Interface mutations in a nanobody designed against a DUF4440 domain-containing protein

The target was a DUF4440 domain-containing protein from Phyllobacteriaceae: MRKETMSGFSEFMKIREAAAEAFTRGKTGEVVALSTSQEPASFFGPDGNILRGAAGVRSAYDEGGSQFGAGGDSRFEIVHAAEGGDIAYWAGVQEAVVEIGGRRVAMSLRVTELFRRENGEWKLVHRHADALRTDE

The starting binder was a nanobody (VHH) of 117 residues: EVQLVESGGGLVQPGGSLRLSCVGSGRVISINPVGWYRQAPGQEPEFLARIIVFGGTEYADSVKGRFTISRDLAKSTVYLQMDYLKPEDTAVYYCNALNGKRGEEAWGQGTQVTVSS

The predicted pose of the binder on its target:
């Protein structure tokens, strides 16, 4: 069966998740590489702010993530994902920890990310994340 | 160069509220981790809260539930909302930003908060 391309976005999501793990450990190159350099692009963060523009989002990943120490971690729980043509998405939960100034910052996030196929590669064009409410 | 300026301190009665502001130059507020610390006379500096790129936050146990850090990227400002203030919250409050690429910290000059009857 030559339907390995039907799992192409699923394979890409492993790369996306590895990039998030590296990012939480201060290694930003992978997430920067998968972030689009083409407009439009955006980020809606859990603090209620919006970043607009491919360059601004890439700079936030690169410059911001380089502040993290090596002990971080990240995991995705994909609730659902799909691809159609040159657009794909996932929605789910991300559990992440970063190290800053000898302290750990833990985040549980509801996340939706949109991707656009550009020159045969999936590129992140939009991320929306907010805090996961944890009722005990 | 990175510059941080605090404001919003003052005299408030116990049980009152204040909001501190930390205004940063350039992209400091959007990129770098920004934190709040305080120091009372004769005491060691105390970490209070931090916000990181993309909005993650951390609080010291001593202020969790009473203090809230937030950020307005359009105004290049990080806020510390302080509620239910007590006399032991009296201190000079500082914001700082880490530039981990260069291993540097920038600090504001501080703003005095006094909680007294």
């Amino acid at each position: 069966m030559r339907k390995e391309t039907m799992s192409g976005f699923s394979e890409f999501m492993k790369i996306r998740e590895a990039a998030a793990e590296a990012f939480t450990r201060g290694k930003t190159g992978e997430v920067v590489a998968l972030s689009t350099s083409q407009e439009p692009a955006s980020f809606f963060g859990p603090d209620g702010n919006i970043l607009r523009g491919a360059a601004g989002v890439r700079s936030a990943y690169d410059e911001g993530g380089s502040q993290f120490g090596a002990g971080g971690d990240s995991r995705f729980e994909i609730v659902h994902a799909a691809e159609g043509g040159d657009i794909a998405y996932w929605a789910g939960v991300q559990e992440a920890v970063v190290e800053i100034g000898g302290r750990r910052v833990a985040m549980s996030l509801r996340v939706t990310e949109l991707f656009r196929r550009e020159n045969g590669e999936w590129k992140l064009v939009h991320r929306h994340a907010d805090a996961l409410r944890t009722d005990e | 160069e990175v510059q941080l300026v605090e404001s919003g301190g003052g005299l408030v009665q116990p049980g009152g509220s204040l909001r501190l502001s930390c205004v940063g130059s350039g992209r400091v507020i959007s990129i770098n981790p920004v934190g709040w610390y305080r120091q009372a006379p004769g005491q060691e500096p105390e970490f209070l809260a931090r916000i990181i790129v993309f909005g993650g936050t951390e609080y010291a146990d001593s202020v969790k539930g009473r203090f809230t850090i937030s950020r307005d990227l359009a105004k290049s400002t990080v806020y510390l909302q302080m509620d239910y203030l007590k006399p032991e919250d009296t201190a000079v409050y500082y914001c700082n930003a880490l530039n981990g690429k260069r291993g540097e910290e920038a600090w504001g000059q501080g703003t005095q908060v006094t909680v007294s009857s």

The site combined a helical stretch of the target (G56 to Q67), hydrophobic residues including F23, F43 and F68, a polar edge at D47 and N49, and strands bearing V98, I100, R103, V105 and M107. The binder's CDR1 and CDR3 initially lay along the helix, CDR2 spanned the hydrophobic surface and reached target R103, and framework residues R71 and L73 met the polar edge. Numbering is sequential along each chain and follows no antibody scheme. All structures and binding effects were computed rather than measured, and may be mistaken.

1. The first round combined I31→T and F54→G and gave a large predicted loss of affinity. Binder I31 had rested against target A60 and E63, and binder F54 among target F23, F43, A60 and Y61. The mutant could not be placed reliably. Glycine would leave that largely aromatic pocket empty, a plausible cause, although the mutations were not separated. The starting sequence remained the working design.

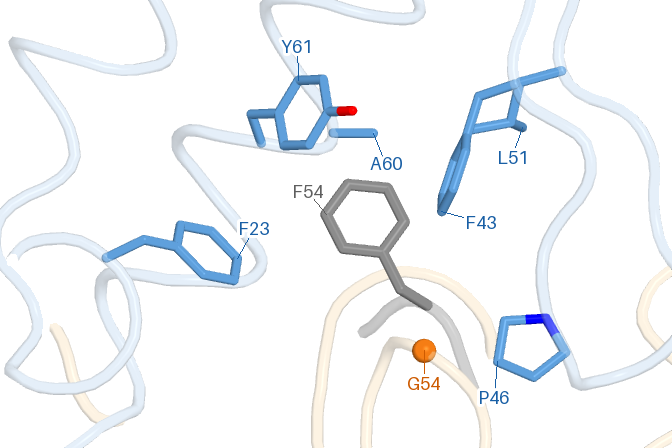
F54→G with target F23, F43, A60 and Y61; the old side chain is gray, the new residue orange and the target's residues blue. These views use one predicted model apiece and draw its polar contacts as dashes; only those that persist from model to model count as bonds in the text.

2. V53→K with G100→P was expected to reduce affinity sharply, and neither was kept. Binder V53 had touched target G64 and F68, while the backbone of binder G100 had hydrogen-bonded to target Q67. No dependable binding mode emerged. Lysine may have brought a charge into nonpolar surroundings, and proline may have constrained CDR3.

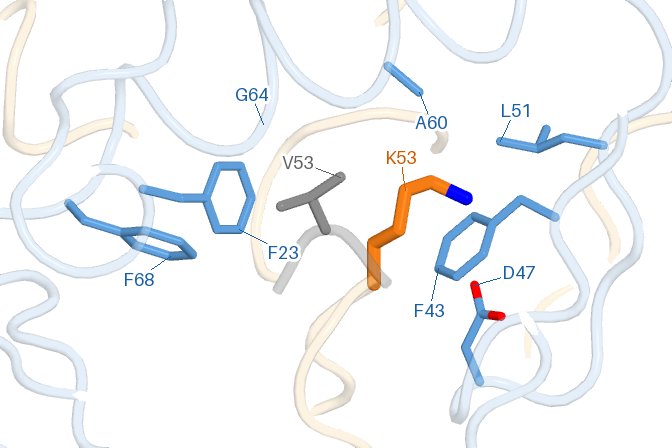
V53→K with target F23, F43, G64 and F68.

3. P33→S and N99→L produced a predicted gain, and both entered the working design. Binder P33 had leaned on target Q67 and I100, whereas serine only grazed I100; leucine, like the asparagine before it, scarcely reached target Q67. Elsewhere, binder I31 gained a main-chain hydrogen bond with target G64, and binder I51 and R71 settled against target D47, although binder V53 left target F68. The benefit may therefore have come indirectly, through a reseating of the loops.

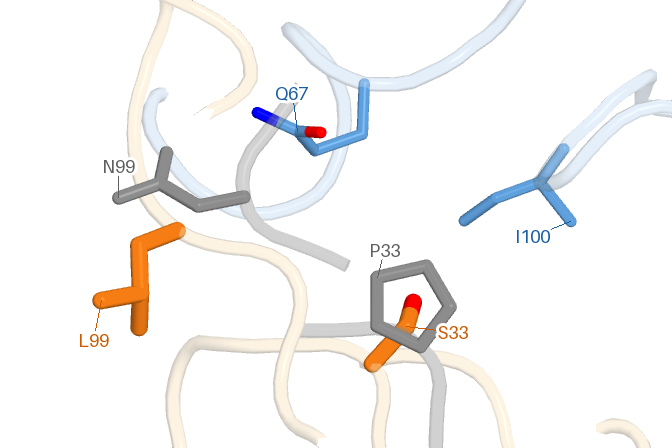
P33→S and N99→L with target Q67 and I100.

4. Pairing S33→D with Y59→F led to a predicted loss, and the pair was dropped. Aspartate pressed more closely on target I100 than serine had, while binder position 59 stayed marginal to target R103. Binder R71 lost its packing against target D47. A carboxylate is costly to strip of water beside a hydrophobic side chain, which may explain why closer contact did not help.

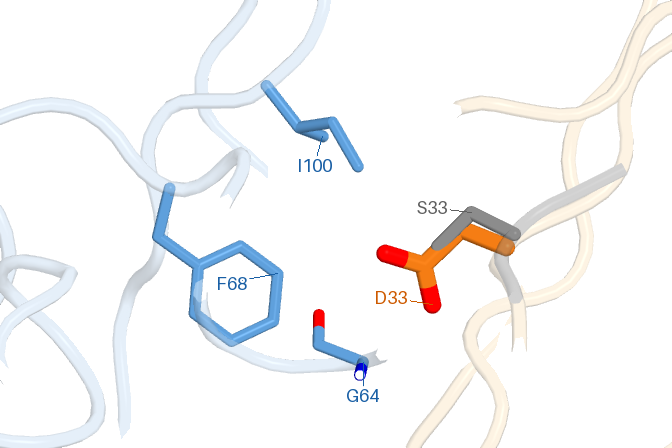
S33→D with target G64, F68 and I100.

5. I52→F and G56→R were expected to reduce affinity greatly and were discarded. Binder I52 had lain against target M107, and binder G56 had just reached target P46 and M107. The mutant had no reliable placement. Both mutations added bulk, so crowding of CDR2 was a reasonable but unconfirmed explanation.

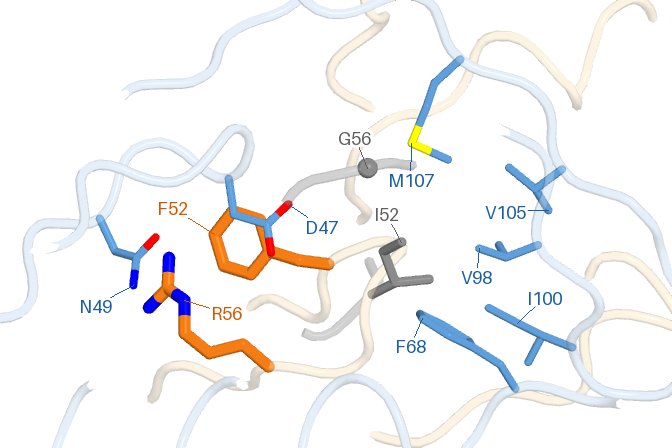
I52→F and G56→R with target D47, F68, V98, I100, V105 and M107.

6. A predicted loss followed T57→N and G100→A, leaving the working design unchanged. Asparagine gave up threonine's faint contact with target V105. Alanine lay against target E63, where glycine had only brushed target S66 and Q67. Binder I52 gained target I100 and V105, but binder I31 lost target A60 and its bond to G64, and binder I51 left target D47. These losses may have outweighed the new contacts.

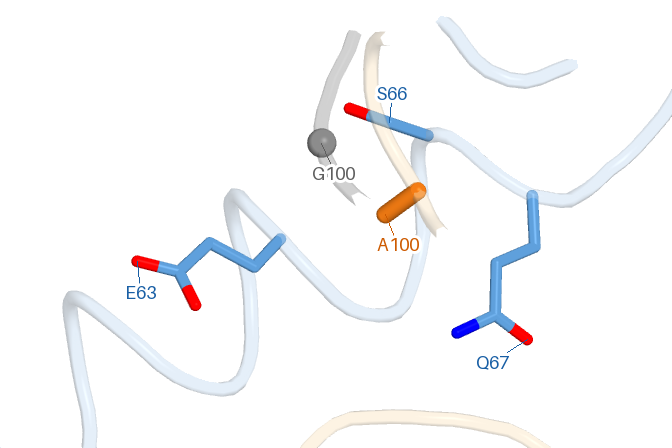
G100→A with target E63, S66 and Q67.

7. I51→H with F54→I left predicted affinity essentially unchanged, and neither was adopted. Histidine stayed against target D47, and isoleucine met target F23, F43, A60 and Y61 as phenylalanine had, suggesting that the pocket could accept an aliphatic side chain. Among other shifts, binder N32 gained a hydrogen bond to target E63 while binder L73 lost one to target N49, so opposing effects may have cancelled.

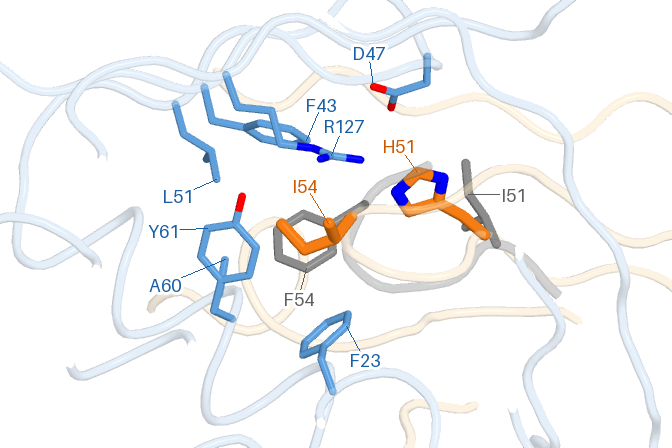
F54→I and I51→H with target F23, F43, D47, A60 and Y61.

8. E58→I and Y59→W were expected to reduce affinity and were not retained. Binder E58 had formed a salt bridge with target R103 and lain against target V105; isoleucine preserved only the V105 contact. Tryptophan found no stable partner where tyrosine had skimmed target R103. Loss of the charge pair was a likely contributor, although the bond between binder I31 and target G64 also disappeared.

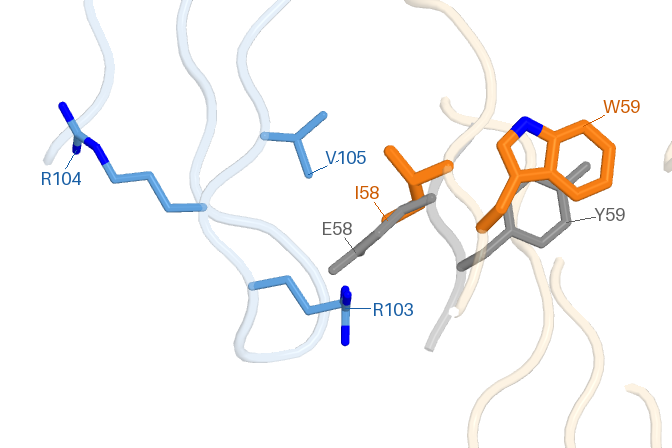
E58→I and Y59→W with target R103, R104 and V105.

9. L99→N together with G100→P gave a large predicted loss and was set aside. The restored asparagine lightly touched target E63 and Q67, much as leucine had touched Q67, and proline sat against Q67 more closely than glycine had. These contacts did not explain a loss of this size.

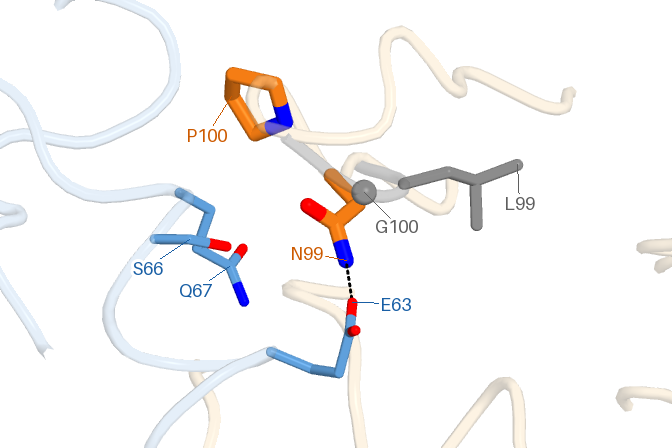
G100→P and L99→N with target E63, S66 and Q67, the old binder superimposed on the new pose.

10. I31→T and G55→I were expected to enhance affinity, and both were carried forward. Threonine kept the contacts with target S59, A60 and G64 and replaced packing against target E63 with a hydrogen bond. Binder G55 had hardly reached target P46 and D47, whereas isoleucine extended to target V98 and M107. Binder I52 shifted from target M107 to I100 and V105. Fuller burial of the hydrophobic strands plausibly helped, though threonine may have contributed. Its acceptance here also pointed to F54→G as the likelier cause in round 1.

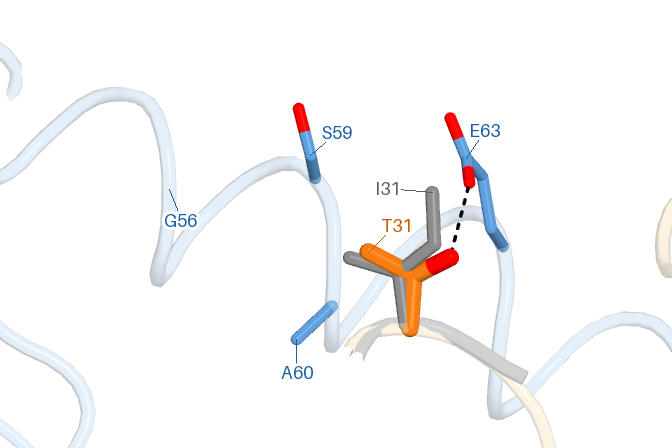
I31→T with target G56, S59, A60 and E63.

11. I51→Y and E58→D brought a predicted gain and joined the working design. Tyrosine covered target P46 as well as D47, which isoleucine had already touched. The shorter aspartate no longer lay along target R103 but preserved the salt bridge and the contact with target V105. Binder Y59 and L73 gained backbone hydrogen bonds to target R103 and N49, respectively, and binder I52 reached target V98. The shorter acid may have drawn CDR2 closer, but its effect could not be separated from tyrosine's.

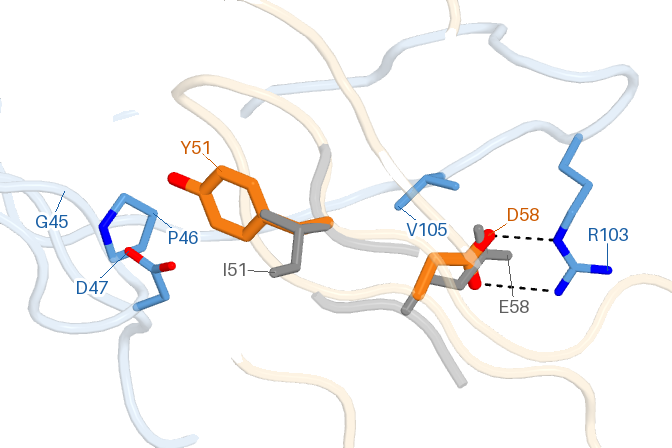
E58→D and I51→Y with target P46, D47, R103 and V105.

12. With I52→L and D58→I, the predicted loss was large, and both were rejected. Binder I52 had nestled among target F68, V98, I100 and V105, while leucine only skirted target D47 and I100. Isoleucine at binder position 58 again kept target V105 but forfeited the salt bridge. The binder shifted, and its T31 lost target S59, A60 and G64. Altered branching and loss of charge may together have unseated CDR2.

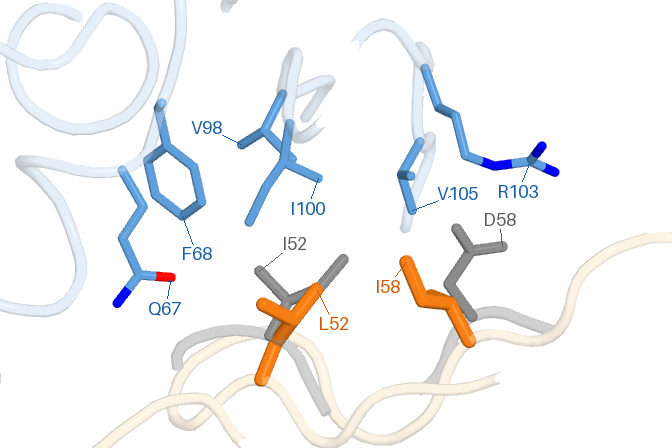
I52→L and D58→I with target F68, V98, I100, R103 and V105.

13. I55→F and G100→P made no appreciable difference to predicted affinity, so the working design stood. Phenylalanine kept isoleucine's contacts with target V98 and M107 and added target F23, T24, F68, A96 and L109. Binder G100 had by then formed backbone hydrogen bonds with target E63, S66 and Q67; proline retained only the S66 bond and rested against E63. Since proline had accompanied large predicted losses in rounds 2 and 9, the ring's wider burial may have offset a cost in CDR3.

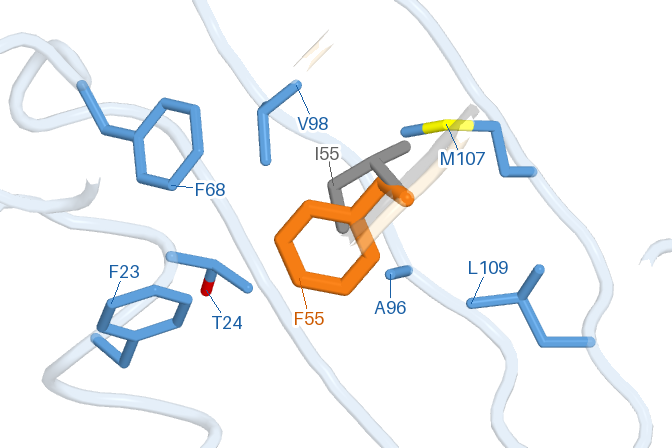
I55→F with target F23, T24, F68, A96, V98, M107 and L109.

14. After K101→P and E104→I, predicted affinity was about the same, and neither was taken up. Binder K101 had formed a salt bridge with target D62 and lain against target S66, which proline merely brushed. Binder position 104 lost a faint contact with target Q67. New hydrogen bonds to Q67 from binder N32, S33 and L98 may have compensated, although that from binder L99 was lost.

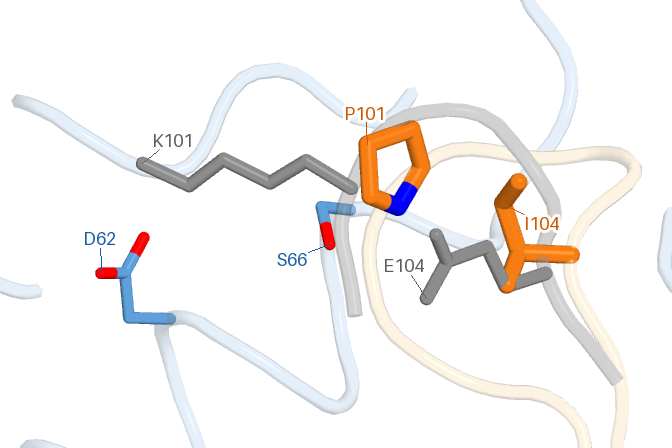
K101→P and E104→I with target D62 and S66.

15. R27→K and L98→V were expected to reduce affinity and were not kept. Binder R27 had only grazed target G56, and lysine made no lasting contact. Valine, like leucine, met target Q67 and I100, and it added a backbone hydrogen bond to Q67. However, binder Y59, L99 and G100 lost backbone bonds to target R103, Q67 and E63, respectively, suggesting that even conservative mutations could disturb bonding elsewhere.

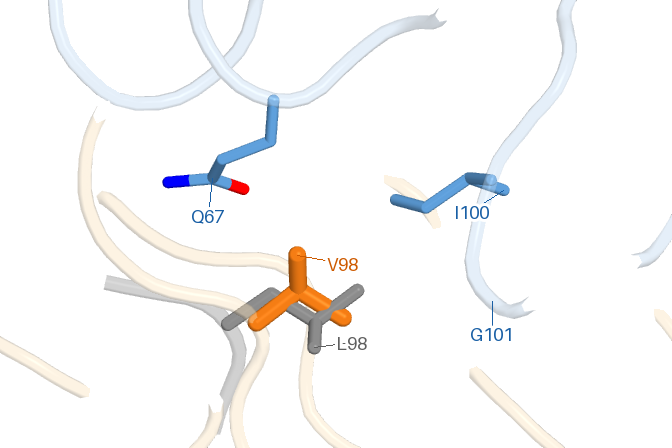
L98→V with target Q67, I100 and G101.

16. F54→W with I55→Y resulted in a large predicted loss and was discarded. Tryptophan retained target F43 and A60 but exchanged target F23 and Y61 for G45 and L51. Tyrosine kept target V98 and M107 and hydrogen-bonded to the backbone of target A96, V105 and M107. Meanwhile, binder T31 lost its hold on target S59, A60 and G64. The adjacent large rings may have pried CDR1 off the helix, at a cost that the new bonds did not repay.

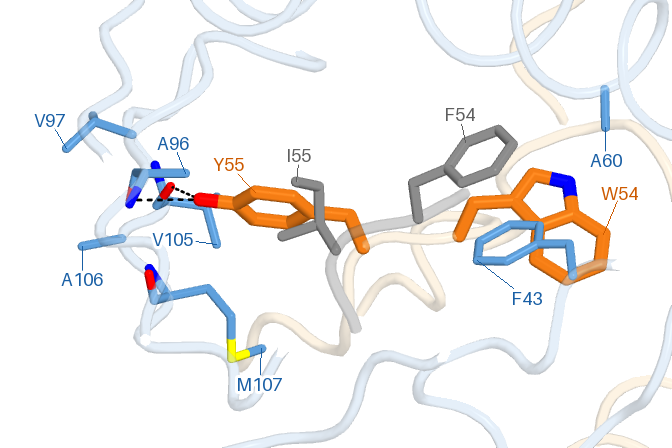
I55→Y and F54→W with target F43, A60, A96, V105 and M107.

The best design overall came from round 11 and carried I31→T, P33→S, I51→Y, G55→I, E58→D and N99→L. It showed a large predicted gain over the start, with a confidently modelled interface. Its sequence was: EVQLVESGGGLVQPGGSLRLSCVGSGRVISTNSVGWYRQAPGQEPEFLARYIVFIGTDYADSVKGRFTISRDLAKSTVYLQMDYLKPEDTAVYYCNALLGKRGEEAWGQGTQVTVSS

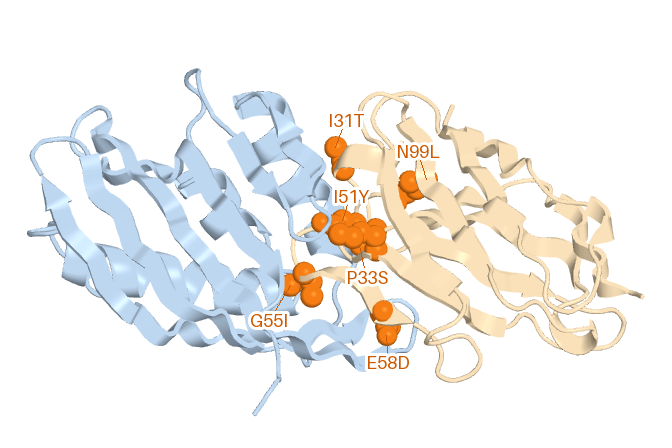
The whole final complex, with the target pale blue, the binder pale orange and side chains that differ from the start as orange spheres.

Taken together, the predictions favored an interface carried by a hydrophobic CDR2, although paired mutations made each positional preference an inference. Binder position 54 suited phenylalanine, or apparently isoleucine, in the pocket of target F23, F43, A60 and Y61. Binder position 52 suited isoleucine against target F68, V98, I100 and V105, and binder position 55 a nonpolar side chain over target V98 and M107.

Around this core, the favored binder had an acid at position 58 opposite target R103 and a tyrosine at 51 over target P46 and D47. Its T31 and CDR3 backbone held the helix, with serine at 33, leucines at 98 and 99 and glycine at 100, while its R71 and L73 secured target D47 and N49.

The predictions disfavored binders that emptied position 54, enlarged 54 and 55 together, reshaped 52, placed lysine at 53 or aspartate at 33, or removed the acid at 58. Added contacts brought no predicted gain when CDR1 lost its main-chain bond to the target helix.